The starting design is a 125-residue nanobody that rests its CDR2 and CDR3 loops against a leucine-rich repeat-containing N-terminal plant-type domain-containing protein from Opuntia streptacantha. All structures and binding effects here are predictions from modelled interfaces, not measurements.

Target: MSLWWMLLVLASVKGDGIKVGEACLEEERQGLLTLKDAFNYPNGSSLPSWDAEEETDCCKWEKVTCEPVSRRVTQLHLHMTRDRHHFIRQSWTLNASLFLPFQDLQVLLLSSNNLRGLTVS

Starting nanobody: QVQLVESGGGSVQAGGSLRLSCAASGSISSIKVMGWFRQAPGKEREGVAALNVLLGLPYYANSVKGRFTVSLDNAKNTVYLQMNSLKPEDTALYYCAASPLVLSDKFRPGGYDYWGQGTQVTVSA

The two are predicted to dock like this:
């Protein structure tokens, strides 16, 4: 049964255009919005393009790179992202579990955010 | 699936304080954001305060910053709105709301799936 099914899948892929997902995964979109909340609390204005009502495909959001076929987030370029004008050189910590939704994450840049470190909970 | 019940409303003189409670029940583990809204007669419902539940981060409308505090008691599944230095313009029917999604605009009523029935707050001069 499983071998016959695998043969059918292979035959169906040959000669056909594969329609890839056009939007990012819901779990990853929610993870990005949670990160935005963490980066901007209490009154920052960074990451304005991270807005599901203006653009539902989070792979099109600034600083986000997705794998083209799976549409999973592979890179987050969050250097110099926390709003310096509102946070006046205050150091802070970020819970590393906030990155767990991004199962295929390969690149994470967090420099120049005045981070004291990452925590685990 | 989620039920919200507000309490703690009442009448108070200007400068007074009230604490509203919103008890949540049902499938509450899925909730990402809790919000407080209010509606005065003849006005549209407006956002007052919100809480990202996972991060414990509160958000406030400019008109209430410094006077109102939102908090969560996980053991009781209850969100509170502490209202201090109350003004007559704070008079309204106050609603608790919940969303299973992290909202870009936490003060937009249309983003919330679950609503309480409301509790009246009246502030006299």
């Amino acid at each position: 049964m499983s071998l016959w099914w695998m043969l059918l899948v292979l035959a169906s892929v040959k000669g056909d255009g594969i329609k890839v997902g056009e939007a990012c995964l819901e779990e990853e979109r929610q993870g990005l919005l949670t990160l935005k909340d963490a980066f901007n609390y209490p009154n920052g204005s960074s990451l304005p393009s991270w807005d599901a009502e203006e653009e539902t495909d989070c792979c099109k959001w600034e600083k986000v790179t997705c794998e083209p076929v799976s549409r999973r987030v592979t890179q987050l370029h969050l250097h110099m992202t926390r709003d310096r004008h509102h946070f006046i050189r205050q150091s802070w910590t970020l819970n590393a579990s906030l990155f767990l939704p991004f199962q295929d994450l390969q690149v994470l840049l967090l420099s120049s955010n005045n981070l004291r470190g990452l925590t685990v909970s | 699936q989620v039920q919200l019940v507000e309490s703690g409303g009442g009448s108070v003189q200007a400068g007074g304080s009230l604490r509203l409670s919103c008890a949540a029940s049902g499938s509450i583990s899925s909730i990402k954001v809790m919000g407080w809204f209010r509606q005065a007669p003849g006005k549209e419902r407006e956002g007052v305060a919100a809480l990202n539940v996972l991060l414990g981060l509160p958000y406030y409308a400019n008109s209430v910053k410094g006077r109102f505090t939102v908090s969560l008691d996980n053991a009781k599944n209850t969100v509170y709105l502490q209202m201090n230095s109350l003004k007559p313009e704070d008079t309204a029917l106050y609603y608790c709301a919940a969303s299973p999604l992290v909202l870009s605009d936490k003060f937009r009523p249309g983003g919330y799936d679950y609503w309480g029935q409301g509790t009246q707050v009246t502030v006299s001069a």

Numbering runs sequentially along each chain, without an antibody scheme. In CDR2, Leu55 lies against the target's helical Thr34, Asp37, Ala38 and Leu98, Leu57 and Pro58 touch the target's loop residue Tyr41, and Asn52 hydrogen-bonds to target Asp37. In CDR3, Leu101 and Val102 meet target Gln30, Ser104 reaches target Asp51 and Ala52, and Lys106 and Arg108 form salt bridges with target Asp37 and Glu53, respectively.

Each mutant makes one swap in the parent sequence, the best nanobody so far.

Q: Would swapping leucine 57 to phenylalanine give a better predicted binder?

A: Yes, a far better one, and it becomes the parent sequence. Leucine touches only target Tyr41, while phenylalanine also reaches Ala38, probably because its broad ring covers more nonpolar surface. Binder Tyr59 gains a hydrogen bond to the target's Asp37 backbone.

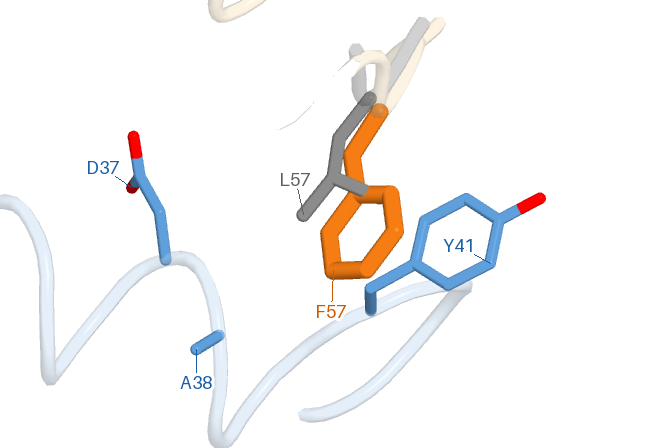
Leucine 57 (gray) to phenylalanine (orange), with target Asp37, Ala38 and Tyr41 (blue). Only one of the repeated predictions is pictured each time, with dashes for its possible hydrogen bonds; some don't hold up in repeat predictions, and the text doesn't count them.

Q: How does predicted affinity respond to changing leucine 55 to tyrosine?

A: It falls sharply. Leucine nestles among target Thr34, Asp37, Ala38 and Leu98, but the mutant has no reliable modelled placement. Tyrosine may be too bulky for that space.

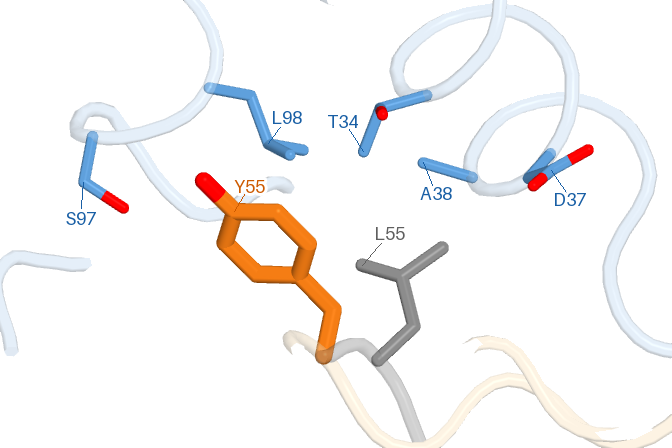
Leucine 55 to tyrosine, with target Thr34, Asp37, Ala38 and Leu98.

Q: True or false: proline 58 to isoleucine is predicted to favor binding.

A: False; it makes little difference. Proline's contact with target Tyr41 gives way to a backbone hydrogen bond, while binder Leu55 loses target Asp37 and Ala38. Gains and losses may cancel.

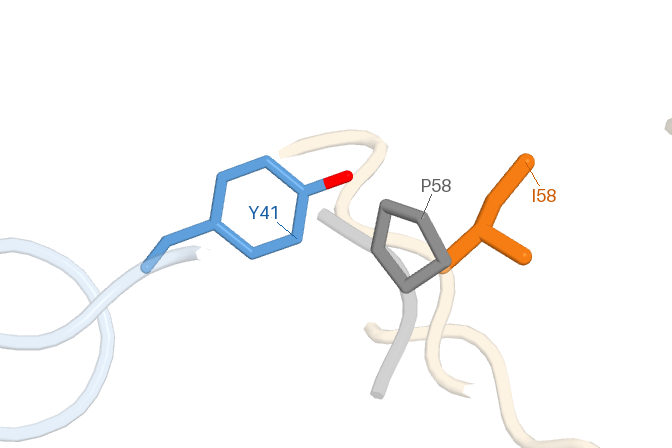
Proline 58 to isoleucine, beside target Tyr41.

Q: Is tyrosine 59 to lysine, in CDR2, expected to make a better binder?

A: No, an equivalent one. Tyrosine touches target Asp37 and bonds to its backbone, whereas lysine finds no lasting partner. That hydrogen bond appears dispensable.

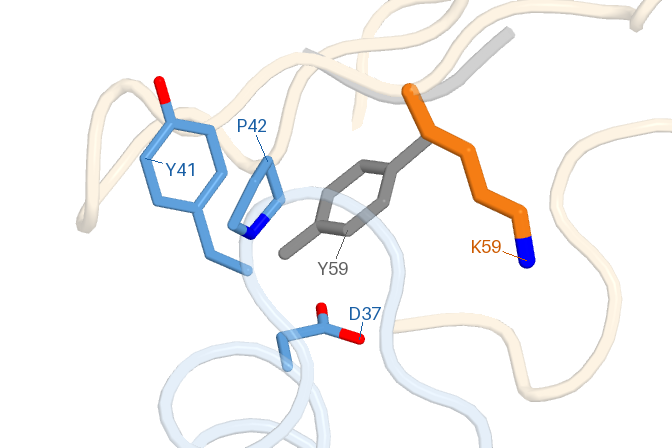
Tyrosine 59 to lysine, with target Asp37, Tyr41 and Pro42.

Q: What happens to predicted affinity with leucine 55 to valine?

A: It falls. Valine keeps target Asp37, Ala38 and Leu98 but leaves Thr34 to binder Leu54, and binder Pro58 slips off target Tyr41. With valine shorter and tyrosine larger, leucine seems the right size.

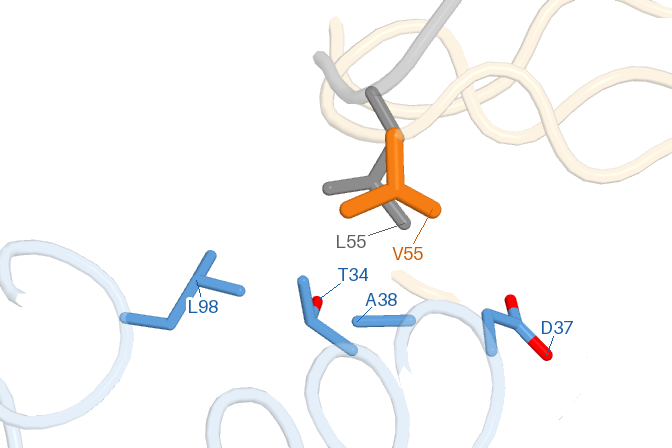
Leucine 55 to valine, with target Thr34, Asp37, Ala38 and Leu98.

Q: True or false: proline 58 to phenylalanine should strengthen modelled binding.

A: False; it stays about level. The new ring only grazes target Tyr41, where proline rested, so the added bulk apparently goes unused.

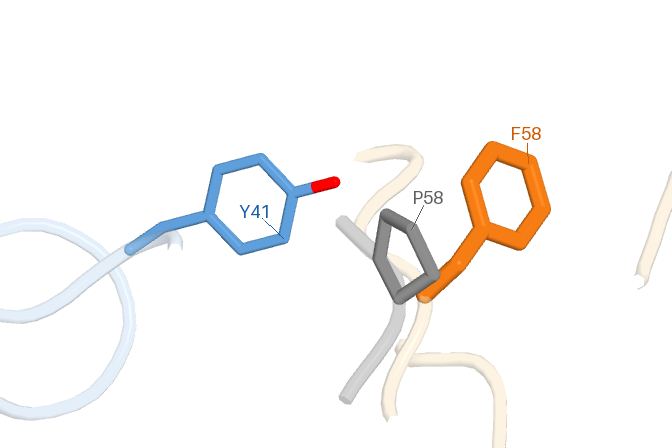
Proline 58 to phenylalanine, beside target Tyr41.

Q: Would proline 58 to asparagine yield a better predicted binder?

A: No, a comparable one, and proline stays. Asparagine also makes only faint contact with target Tyr41. Branched, aromatic and polar replacements all fare alike, suggesting this side chain matters little.

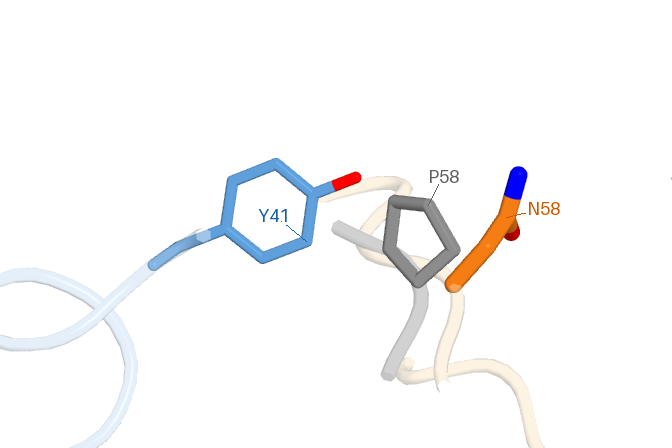
Proline 58 to asparagine, beside target Tyr41.

Q: Describe the change in predicted affinity from phenylalanine 57 to serine.

A: It drops. Serine still touches target Tyr41 but loses Ala38, and binder Tyr59 loses its hydrogen bond. A small polar group probably cannot replace the ring's surface.

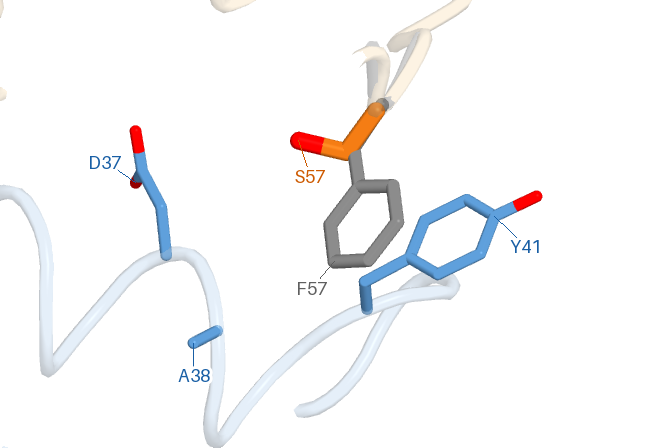
Phenylalanine 57 to serine, with target Asp37, Ala38 and Tyr41.

Q: True or false: serine 104 to isoleucine, in CDR3, is predicted to help binding.

A: False; it is predicted to hurt badly. Serine touches target Asp51 and hydrogen-bonds to the Ala52 backbone, while the mutant cannot be placed with confidence. A branched, greasy side chain likely suits this polar loop poorly.

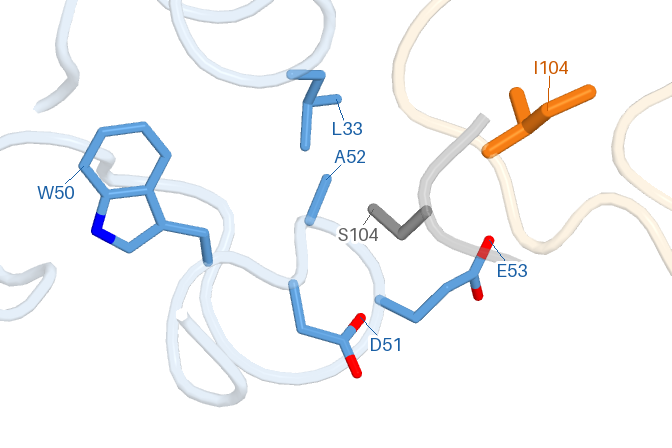
Serine 104 to isoleucine, overlaid on the parent's pose, with target Trp50, Asp51, Ala52 and Glu53.

Q: Does serine 104 to asparagine make a better predicted binder?

A: Yes, and this mutant becomes the parent sequence, keeping Phe57. Serine's contacts give way to hydrogen bonds with target Lys36 and the Trp50 backbone, plausibly because an amide reaches farther and can both donate and accept. In CDR2, Pro58 gains a backbone hydrogen bond to target Tyr41, while Phe57 leaves target Ala38 and Tyr59 leaves target Asp37.

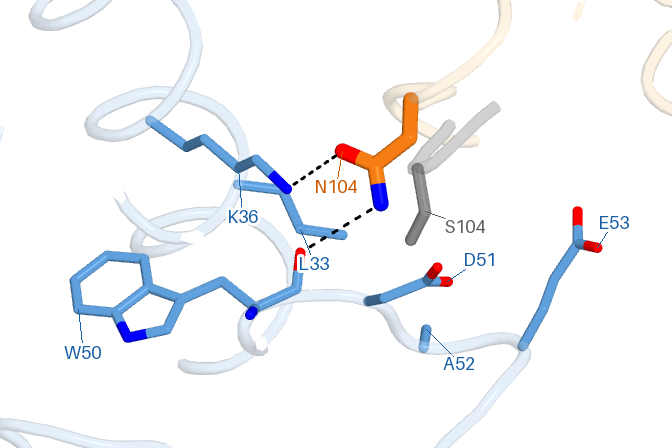
Serine 104 to asparagine, with target Lys36, Trp50, Asp51 and Ala52.

Q: How does predicted affinity move with phenylalanine 57 to tyrosine?

A: It holds steady, so phenylalanine stays. Either ring lies against target Tyr41, and the hydroxyl adds no evident contact.

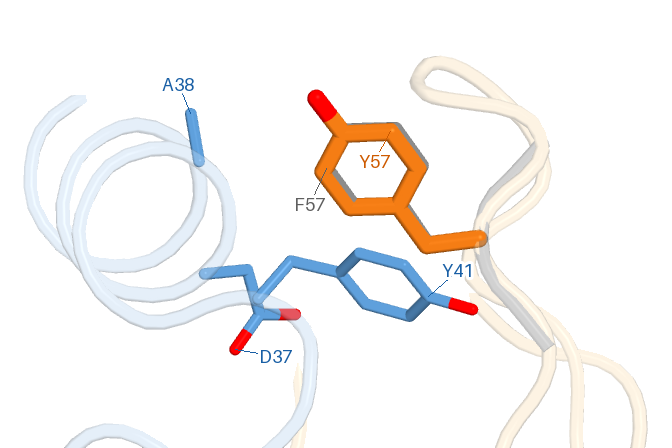
Phenylalanine 57 to tyrosine, with target Asp37, Ala38 and Tyr41.

Q: True or false: asparagine 104 to tyrosine would favor binding in the model.

A: False; the model strongly disfavors it. Asparagine bonds to target Lys36 and Trp50, but with tyrosine no dependable arrangement emerges. Taken with isoleucine, this suggests the site needs something both compact and polar.

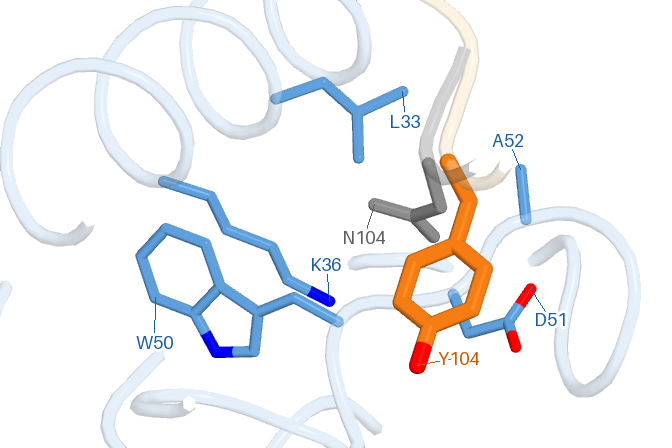
Asparagine 104 to tyrosine, with target Lys36, Trp50 and Asp51.

Q: Would valine 102 to leucine, in CDR3, give a better predicted binder?

A: No, a far worse one. Leucine keeps valine's backbone hydrogen bond to target Gln30 and its contact with Leu33, and even adds Thr34. However, binder Asn104 loses its bond to target Trp50, so the longer side chain may nudge CDR3 out of position.

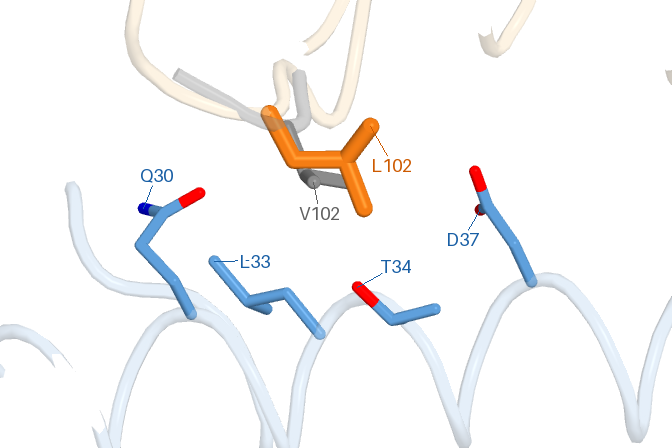
Valine 102 to leucine, with target Gln30, Leu33 and Thr34.

Q: What does phenylalanine 57 to serine do to predicted affinity now that Asn104 is present?

A: It lowers it steeply. Serine still meets target Tyr41, but binder Pro58 and Tyr59 lose their contacts with that residue, and binder Asn104 loses its bond to target Trp50. The ring may steady the interface beyond its own contacts.

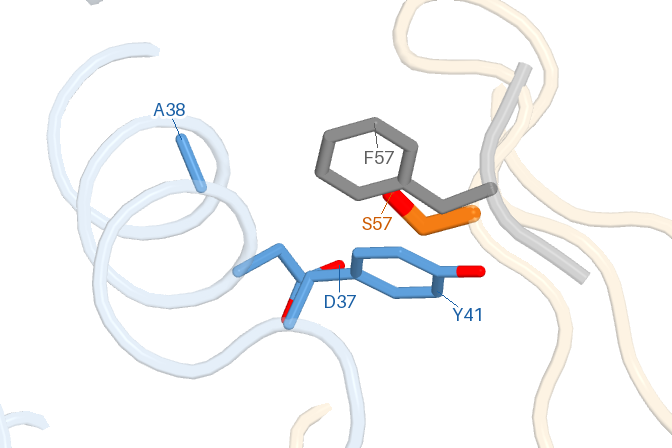
Phenylalanine 57 to serine in the Asn104 parent, with target Asp37, Ala38 and Tyr41.

Q: True or false: asparagine 52 to glutamine, in CDR2, is predicted to favor binding.

A: True, and the swap is kept. Asparagine hydrogen-bonds to target Asp37, whereas the longer glutamine merely brushes Thr34 and Asp37. The contacts do not explain the gain.

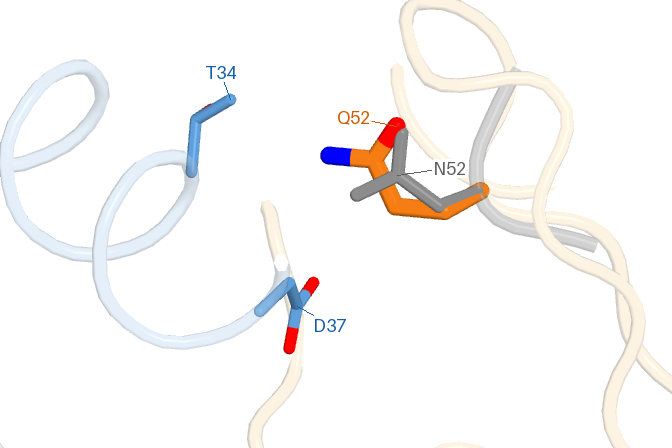
Asparagine 52 to glutamine, with target Thr34 and Asp37.

The best design combines leucine 57 to phenylalanine, serine 104 to asparagine and asparagine 52 to glutamine. It is predicted to bind far better than the start, with a confidently modelled interface in which Asn104 also hydrogen-bonds to target Asp51.

Final nanobody: QVQLVESGGGSVQAGGSLRLSCAASGSISSIKVMGWFRQAPGKEREGVAALQVLLGFPYYANSVKGRFTVSLDNAKNTVYLQMNSLKPEDTALYYCAASPLVLNDKFRPGGYDYWGQGTQVTVSA

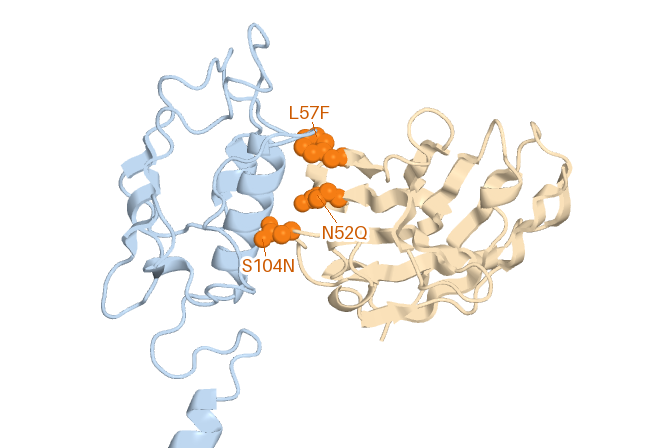
The final complex, with the target pale blue, the nanobody pale orange and the swapped side chains as orange spheres.

Against this target, the predictions favor an aromatic ring at binder position 57 beside target Tyr41, and leucine at 55 among target Thr34, Asp37, Ala38 and Leu98. In CDR3 they favor valine at 102 against target Gln30 and Leu33, and a compact polar residue at 104, preferably asparagine, facing target Lys36, Trp50 and Asp51. Glutamine is preferred to asparagine at 52, for unclear reasons, while 58 and 59 tolerate the swaps tried. The salt bridges from binder Lys106 and Arg108 persist, though neither was tested.

The predictions argue against serine at 57, valine or tyrosine at 55, leucine at 102, and bulky or greasy side chains at 104.